Client: A phenylalanine sits among charged residues on a helix of my target, protein-N(pi)-phosphohistidine--D-fructose phosphotransferase. What would suit that surface?

The target sequence: MTTRAGRDEIQPFSSERNLHIVAVTACATGVAHTYMAAEQLEKLAKQYHFAIKIETQGVLGLKNPITDKDIFESELAIIASDITIDNPSRFDGCRILNVCINSLLLKPAEVIAAMRKSLNLPRGNVIDL

The starting nanobody: QVQLVESGGGLVQAGGSLRLSCGASGTFIRINIAGWYRQASGKQRELVASIDSDGNTDYADSVKGRFTISRDNAKNTVYLQMNSLKPEDTAVYYCKARILSGGAGRDYWGQGTQVTVSS

Here is the predicted structure of the unmutated complex.
Amino acid sequence: MTTRAGRDEIQPFSSERNLHIVAVTACATGVAHTYMAAEQLEKLAKQYHFAIKIETQGVLGLKNPITDKDIFESELAIIASDITIDNPSRFDGCRILNVCINSLLLKPAEVIAAMRKSLNLPRGNVIDL
Amino acid sequence: QVQLVESGGGLVQAGGSLRLSCGASGTFIRINIAGWYRQASGKQRELVASIDSDGNTDYADSVKGRFTISRDNAKNTVYLQMNSLKPEDTAVYYCKARILSGGAGRDYWGQGTQVTVSS
């Protein structure tokens, strides 16, 4: 049985678990790091109990594209990218968390803390981690 | 300043109909994507229907076939036609819209309008 350790208490983002997050991952080569970042975000979503849809911008093109409807329904956009993502203006006015892929992979607790901070700020806030 | 104002809520018997309106005020604005959410007492706010700038619509499963979202871009207004209403449709209904001004978009919420469906 896995219990909470004293390191980072696993607190859900919402007691009703209706939090919708969108994310984009991209790296310069569009290969392993893009998909490792997506996998890390999926792990965090399970661990911290939020819904997430992740678009990857890889060498074979854009996959799982984030739509206007997805953005409309979301509370926060996580841009986990080492490069300029395609069509970044679609996220104008959203809560935005910018993080490089290495930070997401190596410091996931800081990403979670930044998400909590962003969600307590008005829409339009941008946090660069 | 942009404001969203809902109207059309009220008390209706089961099987009845209501039409909600959400008007966006402001100069040099237009609605990108808009939708209706509802929140029943003690429950999570849920998306009921949405309509994008091309007119594509989407609906929650619980309202498909009974509710219709539409828009009038000339009036910057979004509508929700609610037919065959059930007591479980009782909620505060909120309009949400992403409003464009000079190409930049921002989300706005209305204040909410009560819909009560009696059995």

Consultant: That residue is the target's Phe72, numbering each chain sequentially rather than by an antibody scheme. All structures and binding outcomes here are computed predictions, not measurements. Each trial edits the template, meaning the best design so far.

Client: Trial 1 gives the binder glutamate in place of Asn32 in CDR1, aspartate in place of Ser50 in CDR2 and isoleucine in place of Arg106 in CDR3.

Consultant: The starting nanobody has no reliable placement on the target, so its residues have no known contacts. Together, these edits are expected to hurt, and the placement stays uncertain.

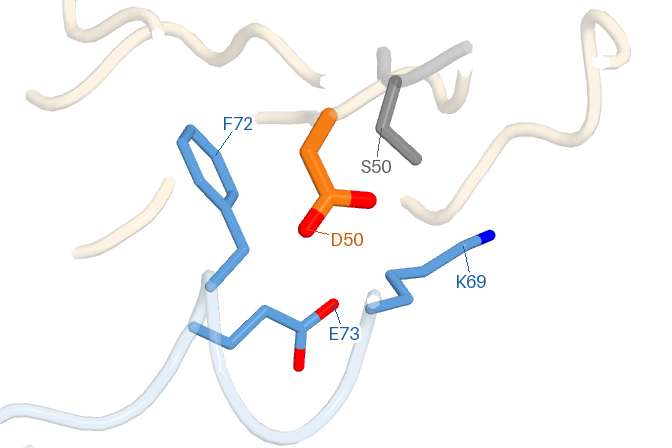
Aspartate in place of Ser50, with the old side chain gray, the new one orange and target Lys69, Phe72 and Glu73 blue. Dashes in these pictures mark polar contacts in a single prediction; the text follows the consensus of the predictions, so the two can differ.

Client: What about trial 2, serine in place of Arg98 in CDR3?

Consultant: Predicted affinity decreases. The long, positive side chain may matter, though there are no dependable contacts to show why.

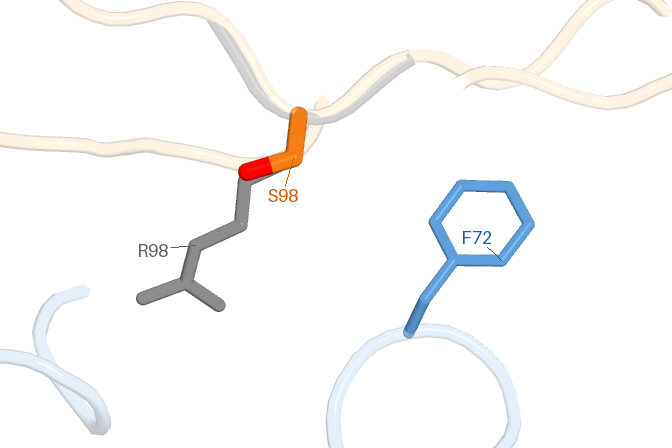
Serine in place of Arg98, with target Phe72 and the old binder overlaid on the new pose.

Client: Trial 3 puts valine in place of Asp107 in CDR3.

Consultant: Predicted affinity is about the same, so the template stays. The valine finds no consistent partner on the target.

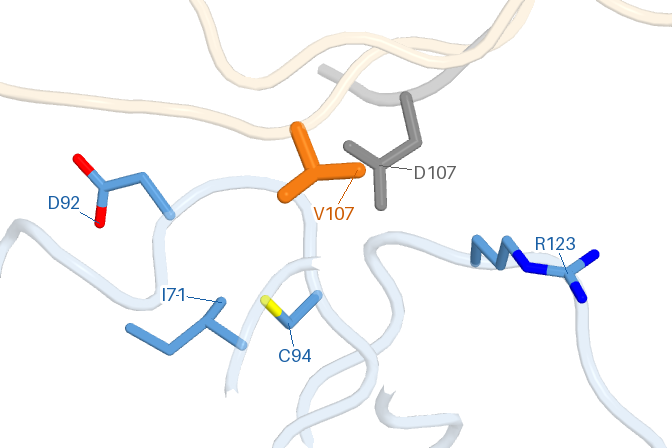
Valine in place of Asp107, with target Ile71, Asp92, Cys94 and Arg123.

Client: Trial 4 takes aspartate in place of Ser50 alone.

Consultant: That is expected to reduce affinity even without the other edits of trial 1. No trustworthy pose explains it.

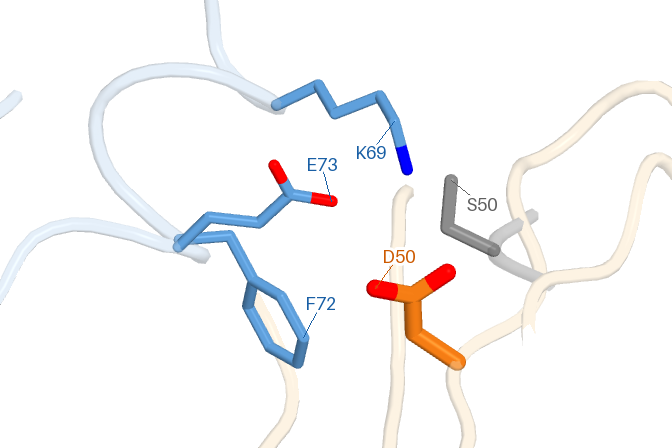
Aspartate in place of Ser50, with target Lys69, Phe72 and Glu73.

Client: And trial 5, histidine in place of Ala34 in CDR1?

Consultant: The design is about as likely to bind, by the model, and its position remains unresolved.

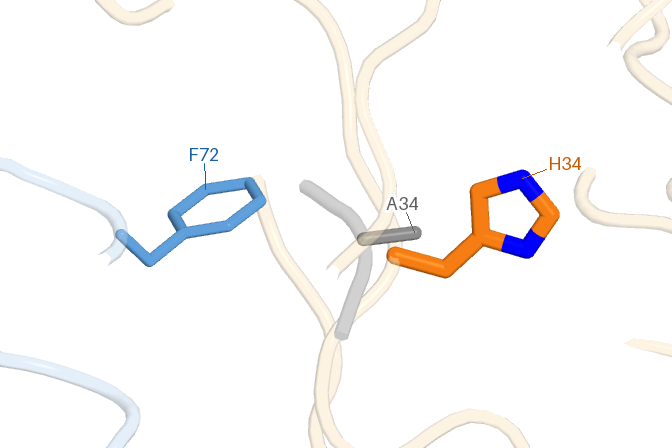
Histidine in place of Ala34, with target Phe72.

Client: Trial 6 combines leucine in place of Gly35 in CDR1 with serine in place of both Arg98 and Asp107.

Consultant: The set is expected to hurt. Losing Arg98 could be enough, as in trial 2, but the effects cannot be separated.

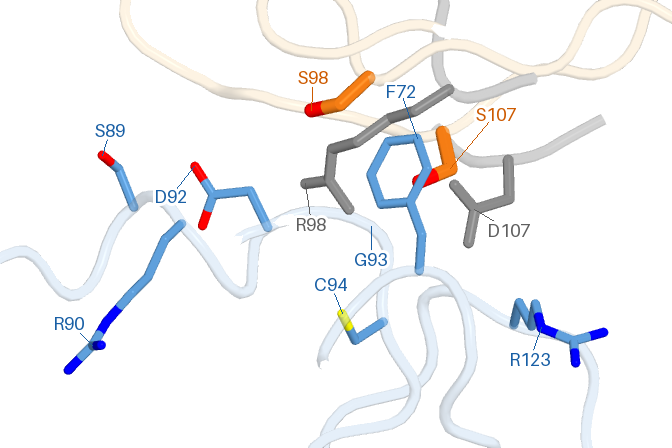
Serine in place of Arg98 and Asp107, with target Phe72, Arg90, Asp92 and Arg123.

Client: Trial 7 has serine in place of Ala34, and lysine in place of both Arg98 and Arg106.

Consultant: Predicted affinity decreases, again with no clear pose. Lysine keeps the positive charge, so either arginine's shape and hydrogen bonding matter or the serine is unfavorable.

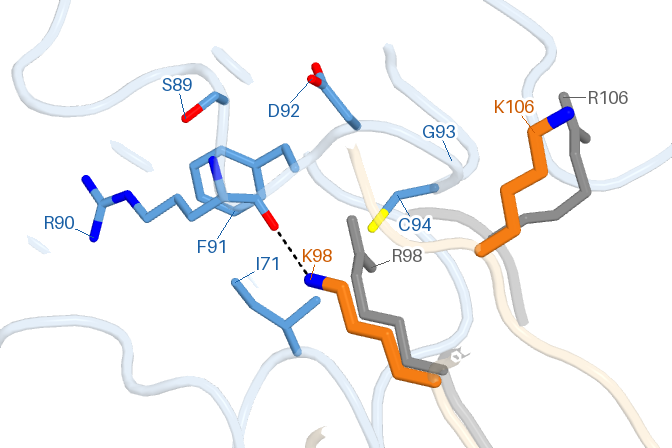
Lysine in place of Arg98 and Arg106, with target Ile71, Arg90 and Asp92.

Client: Trial 8 isolates glutamate in place of Asn32.

Consultant: The design is less likely to bind, by the model. A longer, negative side chain may suit this position poorly, but that is inference without a settled pose.

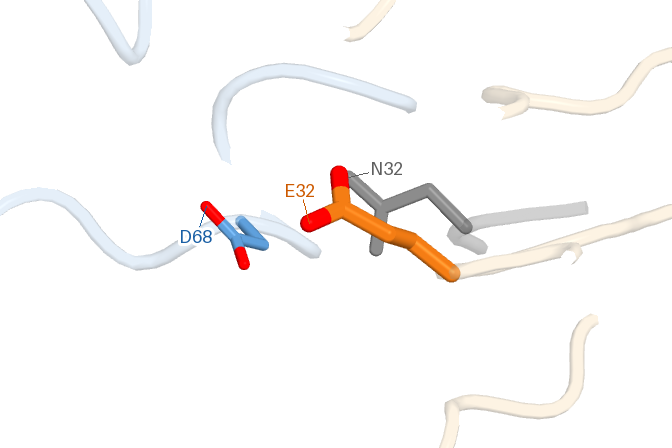
Glutamate in place of Asn32, with target Asp68.

Client: Trial 9 stays in CDR3, with arginine in place of Lys96, histidine in place of Arg98 and glutamate in place of Arg106.

Consultant: Predicted affinity hardly moves. Replacing Arg98 therefore does not always bring a net cost, although no contacts reveal whether the other edits compensate.

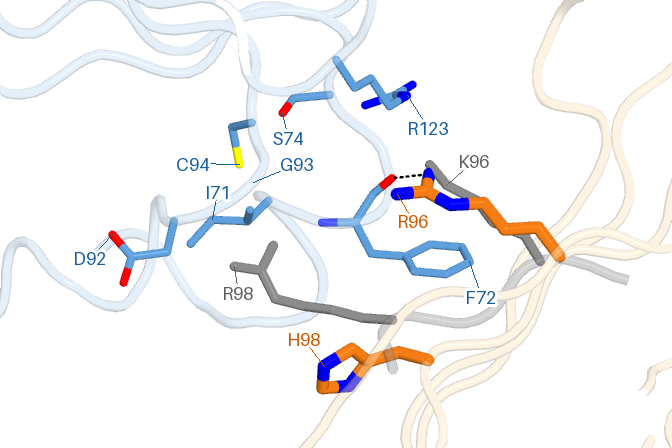
Arginine in place of Lys96 and histidine in place of Arg98, with target Ile71, Phe72, Asp92 and Arg123.

Client: Trial 10 uses serine in place of Asn56 in CDR2, plus arginine in place of Ser101 and serine in place of Arg106 in CDR3.

Consultant: These are expected to reduce affinity. The pose is undefined, and no single edit can be blamed.

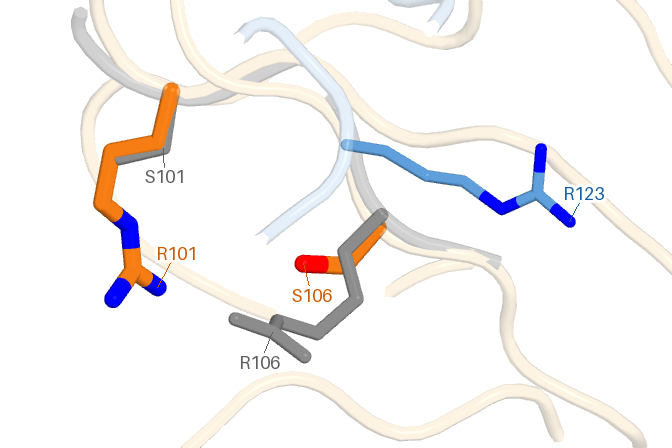
Serine in place of Arg106 and arginine in place of Ser101, with target Arg123 and the old binder overlaid.

Client: How does trial 11 fare, with serine in place of Gly35?

Consultant: It is expected to hurt. Perhaps there is little room for a side chain here, which would also fit the leucine in trial 6.

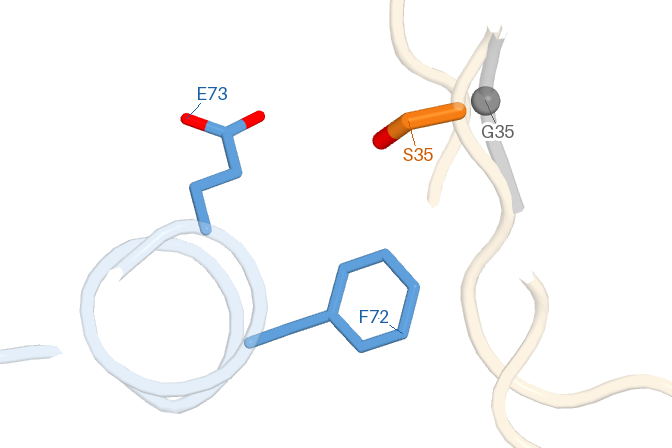
Serine in place of Gly35, with target Phe72 and Glu73 and the old binder overlaid.

Client: Trial 12 brings valine in place of Ala34, lysine in place of Gly35 and, in CDR3, phenylalanine in place of Gly105.

Consultant: Predicted affinity decreases, and the binder still cannot be placed. Replacing Gly35 is a plausible cause, though it is not isolated here.

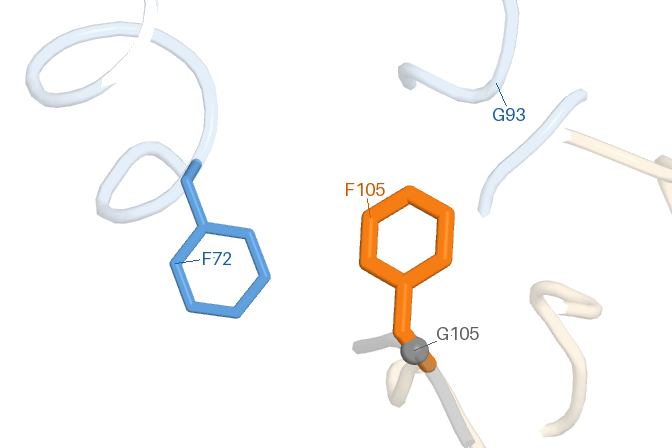
Phenylalanine in place of Gly105, with target Phe72 and Gly93 and the old binder overlaid.

Client: Trial 13 puts alanine in place of Ser50.

Consultant: This version is less likely to bind, by the model. Both alanine and aspartate fall short, hinting that serine's hydroxyl is useful, though no contact confirms it.

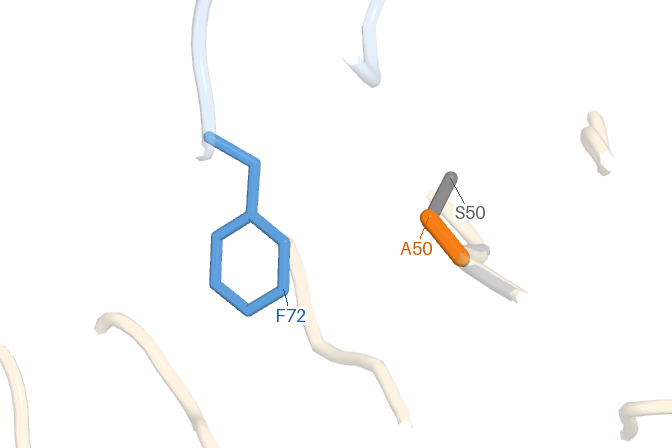
Alanine in place of Ser50, with target Phe72 and the old binder overlaid.

Client: Trial 14 puts lysine in place of Ala104 in CDR3.

Consultant: Predicted affinity increases, and this becomes the template. The binder now has a credible pose, in which Lys104 just grazes the target's Asp92. Opposite charges may help orient the loop, but so light a contact explains little by itself.

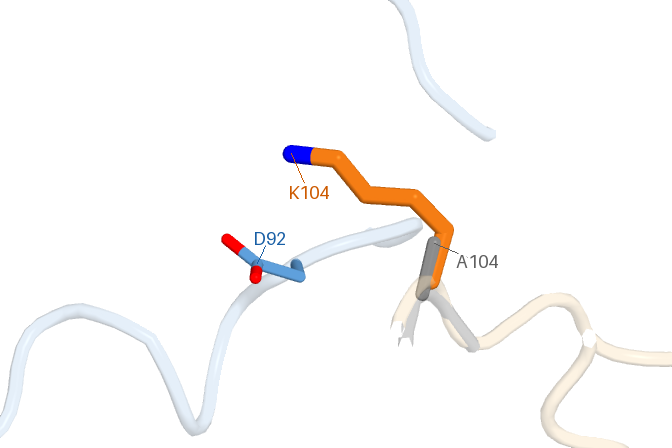
Lysine in place of Ala104, with target Asp92 and the old binder overlaid.

Client: What of trial 15, tyrosine in place of Arg98?

Consultant: In the new template, Arg98 hydrogen-bonds to the backbone of the target's Asp92. The edit is expected to reduce affinity sharply, and the pose becomes uncertain again. A neutral, rigid ring probably cannot reproduce arginine's reach, charge and hydrogen bonding.

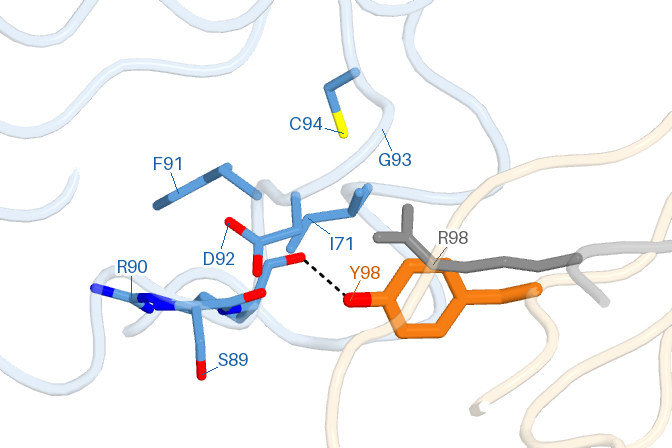
Tyrosine in place of Arg98, with target Ile71, Arg90 and Asp92.

Client: Trial 16 takes phenylalanine in place of Gly105 alone.

Consultant: The glycine lightly touches the target's Asp92 and Gly93. The edit is expected to enhance affinity, and it joins Lys104 in the template. Phe105 brushes the same residues and the target's Ser89. Those contacts are slight, so reduced loop flexibility may contribute. The same edit appeared in trial 12, where its companions or the older template may have hidden its value.

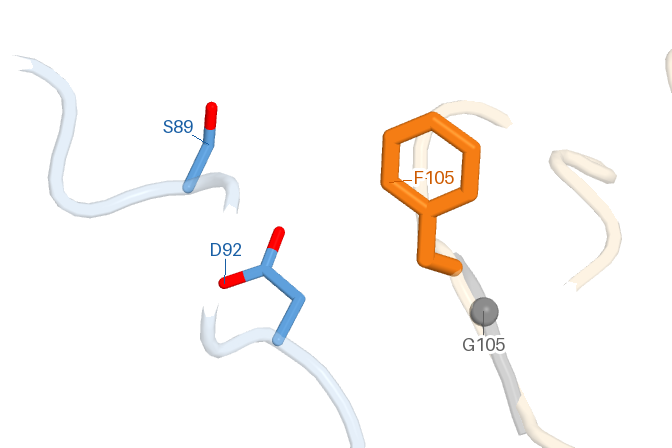
Phenylalanine in place of Gly105, with target Ser89 and Asp92.

Client: Trial 17 takes arginine in place of Ser101 alone.

Consultant: Ser101 has no lasting contact with the target. Predicted affinity is essentially unchanged, so the edit is not kept. Arginine finds no partner either, although the binder's framework Gln44 gains a hydrogen bond to the backbone of the target's Glu16.

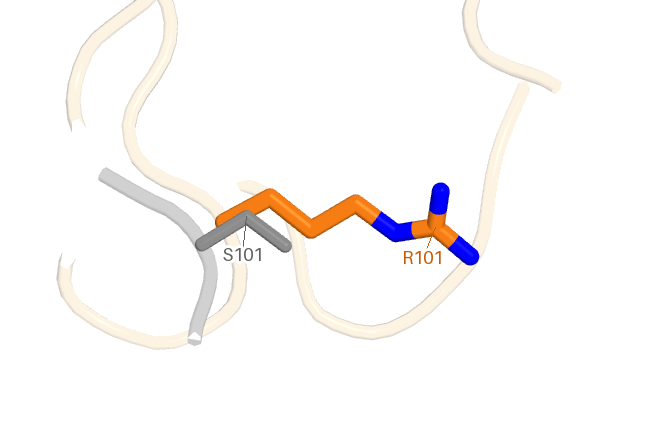
Arginine in place of Ser101, with no target residue near enough to draw.

Client: Trial 18 combines aspartate in place of Ser53 in CDR2, glycine in place of Arg106 and isoleucine in place of Asp107.

Consultant: Ser53 grazes the target's Asp68, Arg106 has no stable partner, and Asp107 forms a salt bridge with the target's Arg123. The combination is expected to help greatly and becomes the template.

The pose shifts. Asp53 makes no regular contact, Gly106 skims the target's Asp92 and Gly93, and Ile107 rests against its Arg123. The binder's Arg98 trades its bond to the Asp92 backbone for a salt bridge with the target's Asp68, while the binder's Asp58 comes near the target's Glu73, a possible repulsion. Glycine may let the loop settle differently, and isoleucine may suit arginine's hydrocarbon stem, but no edit can take the credit alone.

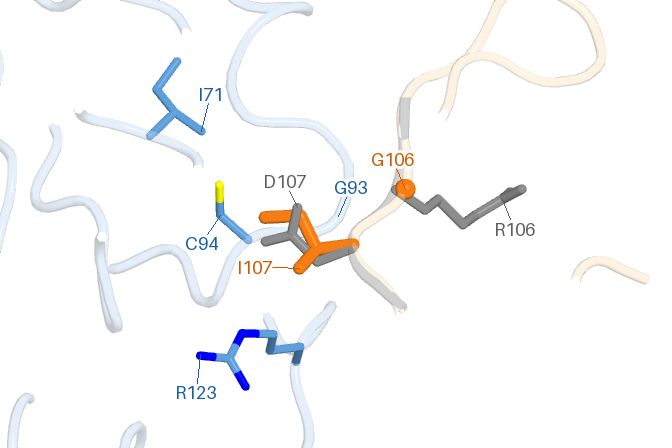
Isoleucine in place of Asp107 and glycine in place of Arg106, with target Ile71, Gly93, Cys94 and Arg123 and the old binder overlaid.

Client: Which design is best overall?

Consultant: The one from trial 18, carrying Asp53, Lys104, Phe105, Gly106 and Ile107. By the model, it is far more likely to bind than the start, and its interface is confidently predicted.

Its sequence: QVQLVESGGGLVQAGGSLRLSCGASGTFIRINIAGWYRQASGKQRELVASIDDDGNTDYADSVKGRFTISRDNAKNTVYLQMNSLKPEDTAVYYCKARILSGGKFGIYWGQGTQVTVSS

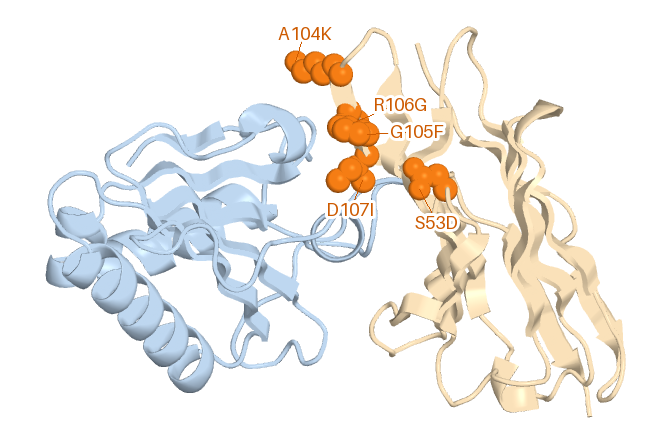
The whole final complex, with the target pale blue, the binder pale orange and side chains that differ from the start as orange spheres.

Client: So what does this target want from a binder?

Consultant: The predictions favor surrounding the target's Phe72 with nonpolar surface and pairing the charges beside it. The binder's Ile33, framework Tyr37 and Lys96 lie against that phenylalanine, and Lys96 also hydrogen-bonds to its backbone. Position 98 favors arginine, which bridges to the target's Asp68, leans on Ile71 and bonds to the Arg90 backbone. The binder's neutral Asn32 hydrogen-bonds to the same Asp68, which may explain why glutamate is disfavored there, and its Asp58 pairs with the target's Lys69.

Elsewhere, the binder's hydrophobic Ile107 and Trp109 cover the target's Arg123, while framework Gln44 and Leu47 meet the target's Glu16 and Glu73 respectively. Near the target's Asp92, the predictions favor lysine at 104 and phenylalanine at 105, despite their light contacts. Asp53, Gly106 and Ile107 are supported only as a group.

The predictions argue against serine or tyrosine at 98, glutamate at 32, and replacing Gly35 or Ser50. Apart from the tyrosine, those cautions come from a template with no reliable pose, so the reasons for them remain tentative.